Side-chain swaps in a minibinder against a Pseudomonas DUF2218 protein

The target was a DUF2218 domain-containing protein from Pseudomonas.

Target sequence: MTISRATVQTDQPGRYILRLSKHWGHKFAVTFDNERSHIDLGDSICELVADSNALHVVLHAPDELTDELQVVIAEHLQRFAPRETQLSFVWTQDNEQGNLKA

Starting binder sequence: SSEEYRQDLFETLVRLLEEKPNKVISIIREAVKELEKKGIYPSLAKSAKNFLKSVDSGNFSDEEKVEIFKKELRGMSEKNLSQFEYIIWEGLQ

Predicted starting complex, target first:
């Protein structure tokens, strides 16, 4: 299991919490409010936490799924962004190495 | 709020059709087949079929198809909009 994180700069973190939680609530078990979300993807967990000017994303996933799920999460969040808004994702990992992803 | 969420779903669905009209319509056609086969979400299936019948009734531009889509979406419940957005999104993946 790998824990990876991205901090996404936005003045609308609640937008992404609501949209991703409702979207994946059609398929997965989701618990959320205005400030955080817990999304059970089965073999993985995606958590979202609002901050005043950021959305904090935490992914708990098997090592072999981590890269794929980071892309999936980033693509979903980017799609929920207003027109012409480009989100920036820089993923870091919490495991014993702390290595940046390639 | 519920009103803001509904508007955001509406605008997202419209944007998806604007950006990839042929692909989105293809996804909707396949979705209607699957929904009817499984017998699930009947009101959404009916609305999606109405949209397809409308687009297929003439030789419309992409912009005209978007206006037809907007008219159908305005009649959908929030639950149906949310479900529709999910289905189309999954088809675009």
């Amino acid at each position: 299991m790998t824990i990876s994180r991205a901090t996404v700069q936005t003045d609308q973190p609640g937008r992404y919490i609501l949209r991703l939680s409702k979207h994946w609530g059609h398929k997965f078990a989701v618990t959320f409010d205005n400030e955080r979300s817990h999304i059970d993807l089965g073999d993985s967990i995606c958590e979202l936490v609002a901050d005043s000017n950021a959305l904090h994303v935490v992914l708990h996933a098997p090592d072999e799924l981590t890269d794929e799920l980071q892309v999936v999460i980033a693509e979903h969040l980017q799609r929920f962004a207003p027109r012409e808004t480009q989100l920036s994702f820089v993923w870091t990992q919490d495991n014993e190495q702390g290595n940046l992803k390639a | 709020s519920s009103e803001e969420y509904r508007q955001d779903l509406f605008e997202t669905l419209v944007r998806l059709l604007e950006e990839k009209p042929n692909k989105v319509i293809s996804i909707i056609r396949e979705a209607v087949k699957e929904l009817e086969k499984k017998g699930i979400y009947p009101s959404l299936a009916k609305s999606a079929k109405n949209f397809l019948k409308s687009v297929d009734s003439g030789n419309f531009s992409d912009e005209e198809k978007v206006e037809i889509f907007k008219k159908e979406l305005r009649g959908m419940s929030e639950k149906n909009l949310s479900q529709f957005e999910y289905i189309i999104w999954e088809g675009l993946q």

All structures and binding effects described here were computed rather than measured.

The first trial swapped Tyr86→Ser in the binder's helix 5, and relative to the starting design it seemed to disfavor complex formation in the model. The tyrosine had lain against the target's His23 and His26, whereas serine reached only His26. The binder's Ser82 and Gln83 also lost some contact with His26, and a new salt bridge from its Glu90 to the target's Lys27 did not compensate. The ring probably mattered because it could span both histidines.

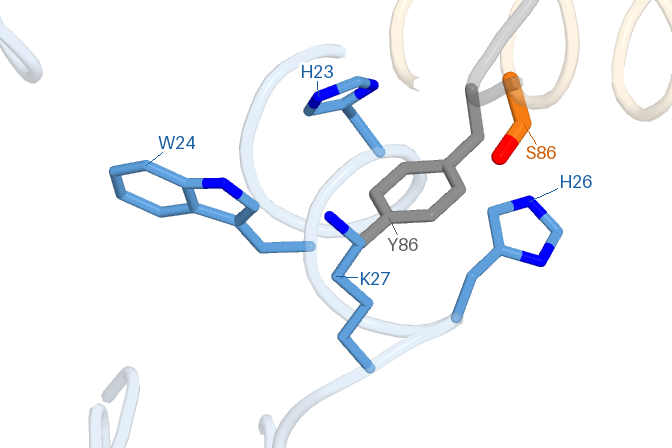
Tyr86→Ser, with the old side chain in gray, the new one in orange, and the target's His23, Trp24, His26 and Lys27 in blue. These views use one predicted model apiece and draw its polar contacts as dashes; only those that persist from model to model count as bonds in the text.

The predicted effect of Glu19→Tyr, in the binder's helix 1, was weaker binding. The glutamate had formed a salt bridge with the target's Arg79, which a neutral tyrosine could not do. That may explain the loss, but the variant could not be placed reliably on the target.

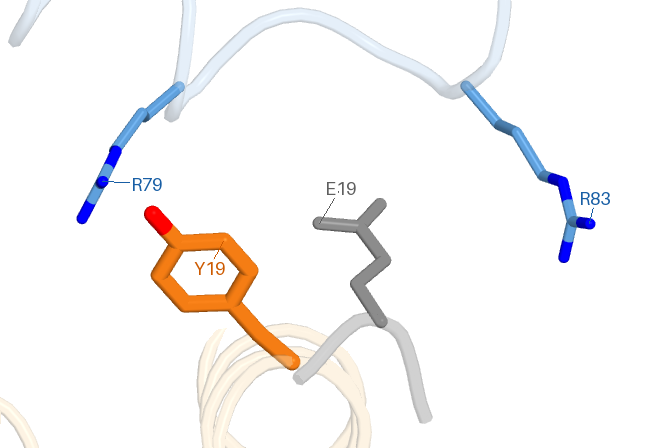
Glu19→Tyr, shown with the target's Arg79 and Arg83.

Leu16→Arg, a turn earlier in that helix, greatly weakened predicted binding. The leucine had rested against the target's Arg79. No dependable pose emerged for the variant, though setting one positive side chain beside another was a plausible source of trouble.

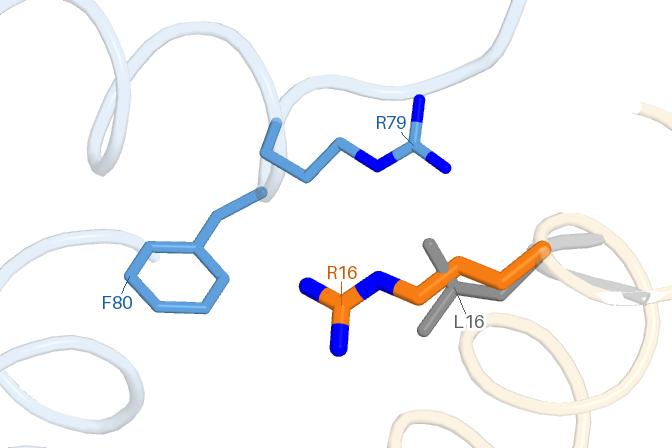
Leu16→Arg laid onto the earlier design's pose, with the target's Arg79 and Phe80.

Relative to the running best, still the starting design, Glu85→Asp in helix 5 seemed to leave modelled complex formation about the same. The shorter acid kept the salt bridge to the target's Arg19, while the binder's Trp89 lost contact with the target's Phe80. Retaining the charge was apparently enough in this setting, but the swap was not kept.

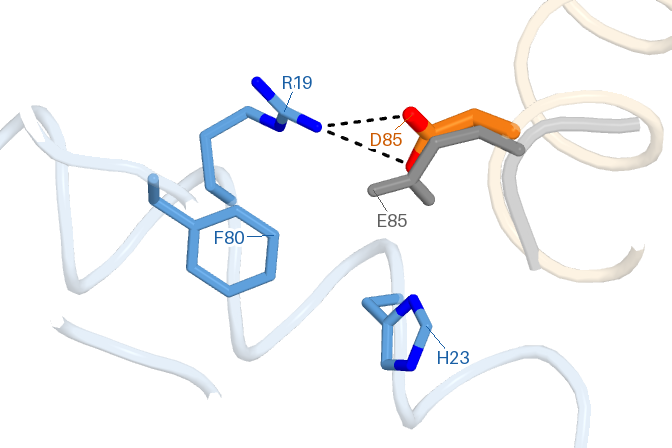
Glu85→Asp, shown with the target's Arg19, His23 and Phe80.

The expected effect of Leu9→Val in helix 1 was stronger binding, and this variant became the running best. Both side chains only grazed the target's Arg19, so their own contacts did not explain the gain. A salt bridge appeared between the binder's Glu78 and the target's Lys22, suggesting that the smaller residue let the binder settle a little differently.

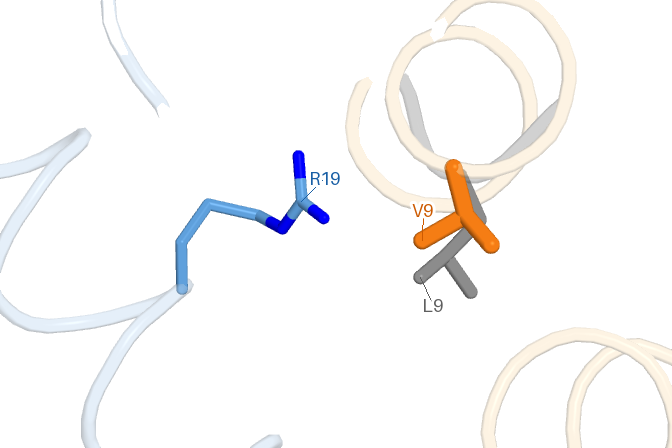
Leu9→Val, shown with the target's Arg19.

Arg15→Lys, in the binder's helix 1, sharply weakened computed binding. The arginine had donated a hydrogen bond to the backbone of the target's Arg79, despite lying near the like charge of the target's Arg83. The variant's placement was uncertain. Since lysine kept the positive charge, the reach and hydrogen-bonding geometry of the guanidinium group were probably what it lacked.

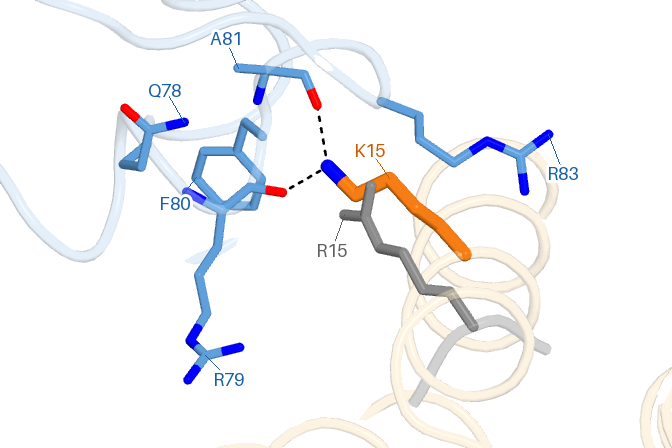
The binder's Arg15→Lys, with the target's Gln78, Arg79, Phe80, Ala81 and Arg83.

Against the running best, Tyr5→Met near the start of helix 1 was predicted to strongly disfavor complex formation. The tyrosine had nestled against the target's Leu18, Arg19 and Lys22. Methionine no longer touched Arg19, and the bridge from the binder's Glu78 to Lys22 also went. A broad ring likely covered the leucine and the hydrocarbon stems of the basic residues better than a thin, flexible chain.

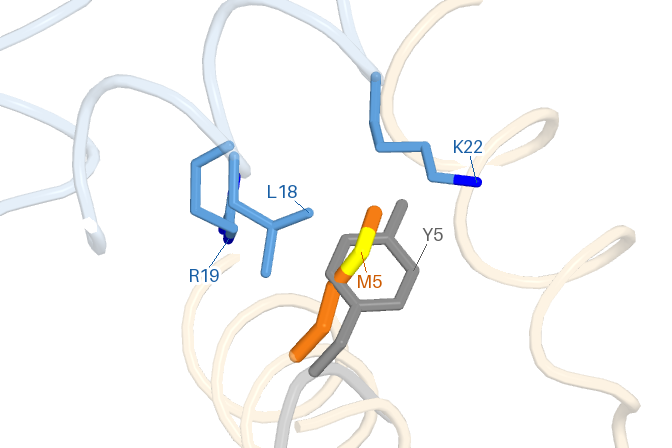
Tyr5→Met, shown with the target's Leu18, Arg19 and Lys22.

The computed effect of Gln83→Tyr, in the binder's helix 5, was much stronger binding, and the swap was carried forward with Val9. Glutamine had both touched and hydrogen-bonded to the target's His26, while tyrosine simply lay against it. Elsewhere the binder's Arg15 and Glu19 lost their polar links to the target's Arg79, and its Trp89 stopped leaning on the target's His76. A large gain despite those losses suggested that an aromatic ring suited His26 particularly well.

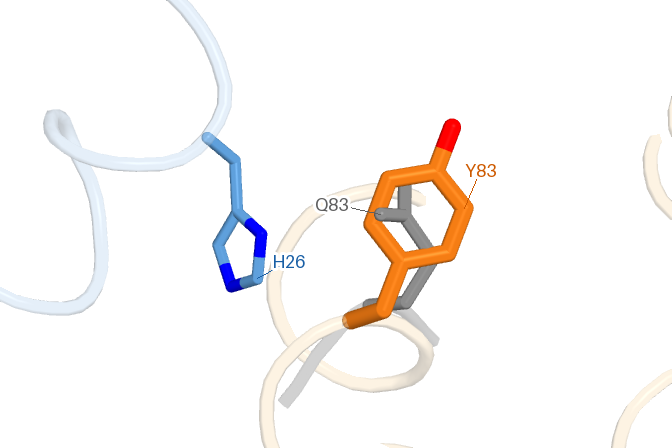
Gln83→Tyr, shown with the target's His26.

Val9→Leu, which restored the starting residue, weakened predicted binding. Either residue again only brushed the target's Arg19. The binder's Arg15 regained its hydrogen bond to the target's Arg79 backbone, but its Glu78 lost the bridge to the target's Lys22. This mirrored the earlier trial at this position and supported an indirect benefit from valine, which stayed.

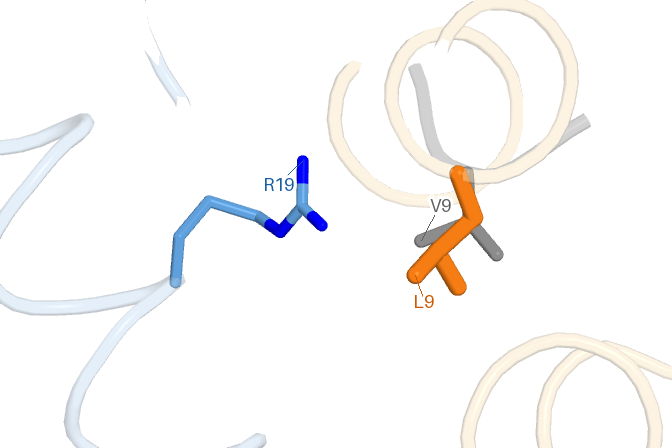
Val9→Leu, shown with the target's Arg19.

Relative to the running best, Tyr83→Asn seemed to heavily disfavor the modelled complex. The short amide scarcely reached the target's His26, where the ring had made close contact. The binder's Asp8 and Thr12 picked up contacts with the target's Arg19, and its Arg15 with the target's Arg79 backbone, but these apparently could not replace good coverage of the histidine.

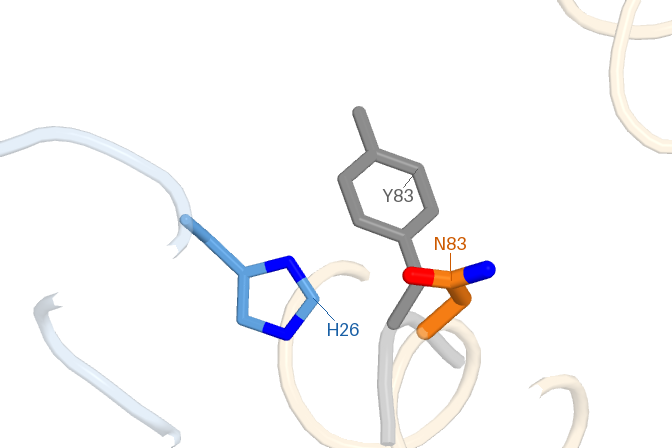
Tyr83→Asn, shown with the target's His26.

The predicted effect of Tyr5→Asn was far weaker binding. There was no trustworthy structure to inspect, but a small polar side chain was unlikely to fill the tyrosine's place against the target's Leu18, Arg19 and Lys22. Together with the methionine result, this pointed to a need for a large, flat surface here.

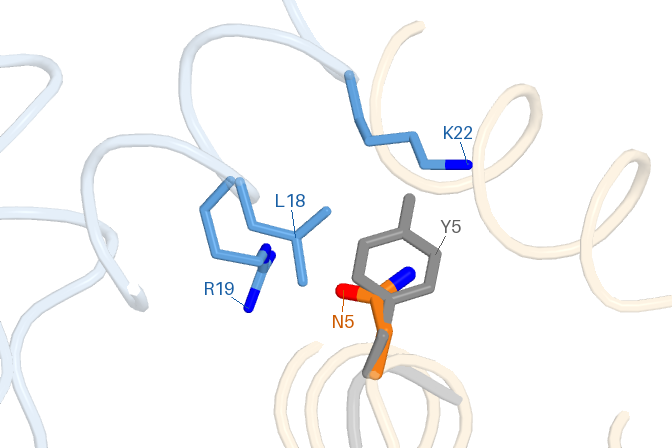
Tyr5→Asn laid onto the earlier design's pose, with the target's Leu18, Arg19 and Lys22.

The binder swap Arg15→Phe greatly weakened modelled binding. In the running best, this arginine sat near the target's Arg83 without its backbone hydrogen bond, so removing the charge might have relieved a repulsion. Those contacts did not explain the result, and the variant's pose was unresolved. As with lysine, something specific to arginine seemed to be missing.

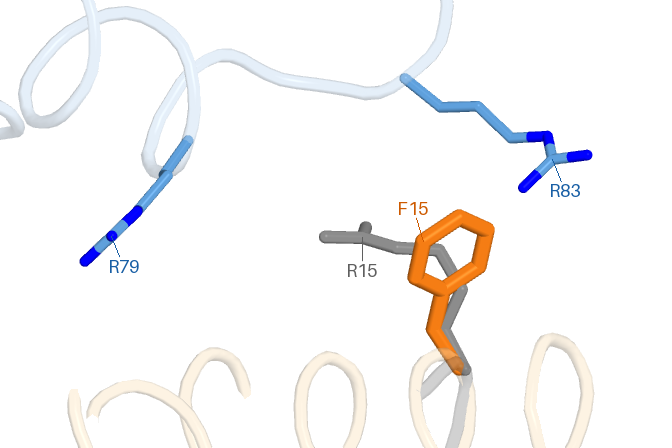
The binder's Arg15→Phe laid onto the earlier design's pose, with the target's Arg79 and Arg83.

Compared with the running best, Trp89→Asp in helix 5 was computed to strongly disfavor complex formation. Tryptophan had pressed against the target's His23 and Arg79. Aspartate still touched both, adding hydrogen bonds to the target's His23 and His76 and a salt bridge to Arg79, and helix 1 gained contacts too. The likeliest reading was that these polar links did not repay the cost of losing a nonpolar surface and stripping water from a carboxylate.

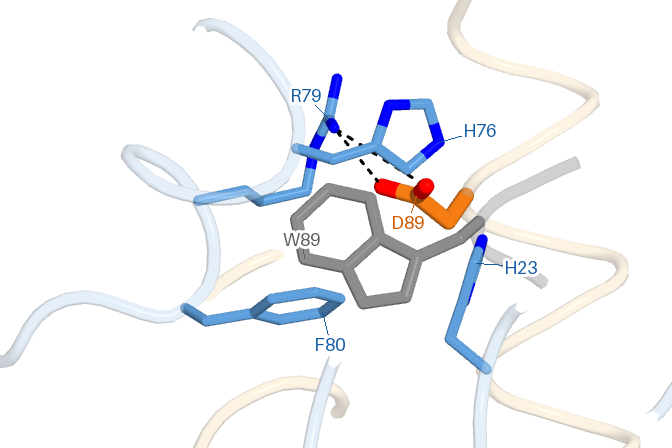
Trp89→Asp, shown with the target's His23, His76, Arg79 and Phe80.

The expected effect of Ser82→Ala, also in helix 5, was much weaker binding. Serine had hydrogen-bonded to the target's His26, which alanine hardly touched. The binder's Arg15 and Leu16 gained contacts around the target's Arg79, while its Asp8 lost a salt bridge to the target's Arg19. As the swap removed only a hydroxyl, that group's bond to His26 was probably an important anchor.

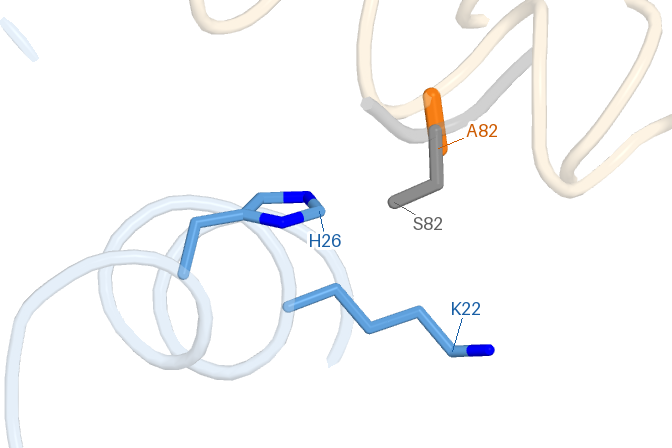
Ser82→Ala, shown with the target's Lys22 and His26.

Glu85→Asp, now tried with Val9 and Tyr83 in the binder, weakened predicted binding. The salt bridge to the target's Arg19 survived again, and the binder's Asp8 and Val9 closed in on that arginine, but its Trp89 came away from the target's His23. Holding the bridge with a shorter side chain may have required a shift that this design tolerated less well than the starting one had.

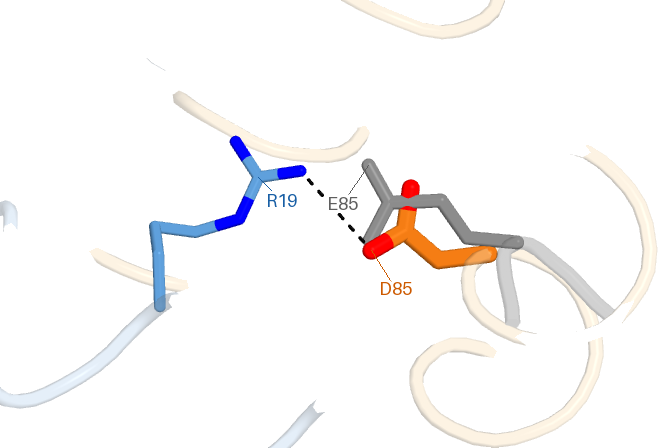
Glu85→Asp, shown with the target's Arg19.

Relative to the running best, Glu78→Gln in the binder's helix 5 seemed to severely disfavor the predicted complex. Glutamine preserved the size of the side chain but removed the charge that had paired with the target's Lys22. An electrostatic loss was the natural inference, although no reliable pose was available to check it.

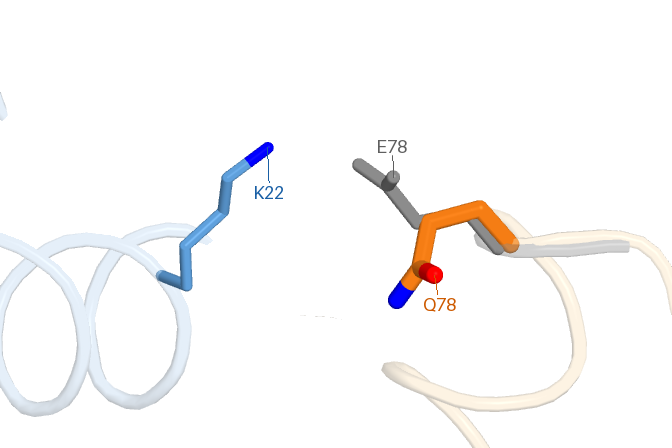
Glu78→Gln laid onto the earlier design's pose, with the target's Lys22.

The modelled effect of Glu85→Trp was far weaker binding. A bulky neutral ring replaced the acid that had paired with the target's Arg19, and the variant could not be positioned with confidence. Aspartate had been much less damaging, so the lost charge, the added bulk or both were probably responsible.

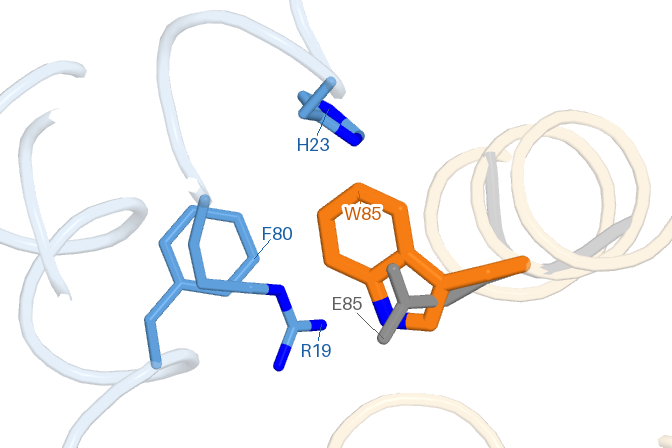
Glu85→Trp laid onto the earlier design's pose, with the target's Arg19, His23 and Phe80.

Trp89→Ile strengthened predicted binding and was carried forward. Isoleucine kept the contacts with the target's His23 and Arg79 and also reached its Phe80. The binder's Arg15 gained hydrogen bonds to the target's backbone at Arg79 and Ala81. Meanwhile the binder's Asp8 traded its salt bridge to the target's Arg19 for simple contact, and its Glu78 lost the bridge to the target's Lys22. Read beside the aspartate result, this suggested a site that preferred a compact nonpolar side chain.

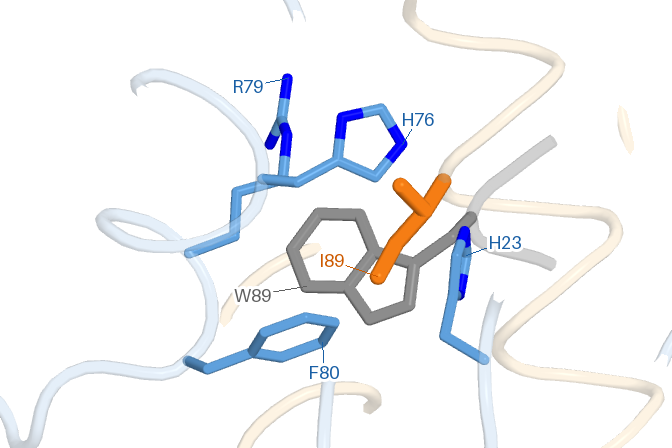
Trp89→Ile, shown with the target's His23, His76, Arg79 and Phe80.

Against this running best, Gln93→Tyr in the binder's terminal loop seemed to leave computed complex formation essentially unaffected, and it was not kept. Glutamine had hydrogen-bonded to the target's Glu75 and His76. Tyrosine lay against both but bonded only to His76, while contact with the target's Arg79 passed from the binder's Leu92 to its Leu16. These exchanges may simply have cancelled out.

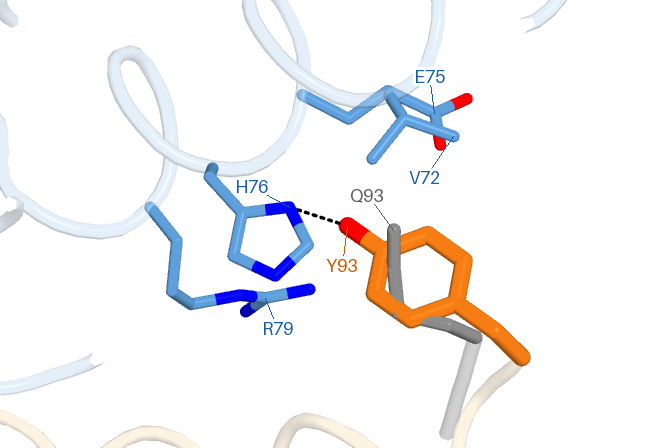
Gln93→Tyr, shown with the target's Val72, Glu75, His76 and Arg79.

The best design overall carried Leu9→Val, Gln83→Tyr and Trp89→Ile. It was predicted to bind far better than the starting design, and its interface was modelled with confidence.

Final binder sequence: SSEEYRQDVFETLVRLLEEKPNKVISIIREAVKELEKKGIYPSLAKSAKNFLKSVDSGNFSDEEKVEIFKKELRGMSEKNLSYFEYIIIEGLQ

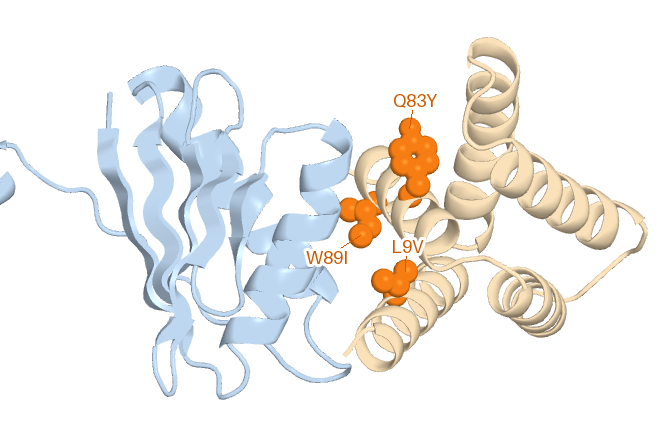
The whole final complex, with the target in pale blue, the binder in pale orange, and the side chains that differ from the start as orange spheres.

Taken together, the predictions favored a binder whose helix 5 covered the target's His23 and His26. That meant tyrosine rings at binder positions 83 and 86, a serine hydroxyl at 82, and a compact hydrophobic residue at 89 that also reached the target's Arg79 and Phe80. On helix 1 they favored tyrosine at 5 against the target's Leu18, Arg19 and Lys22, arginine at 15 beside the target's backbone at Arg79 and Ala81, and valine over leucine at 9, probably for an indirect reason. Position 93 accepted glutamine or tyrosine about equally.

Facing the target's basic residues, the predictions favored glutamate at binder position 85, and also at 19 and 78, although the salt bridges of those two were absent from the final model. They disfavored replacing the interface tyrosines with smaller side chains, removing the hydroxyl at 82, neutralizing those glutamates, putting lysine or phenylalanine at 15, and introducing arginine at 16 or aspartate at 89, even though that aspartate made extra polar contacts.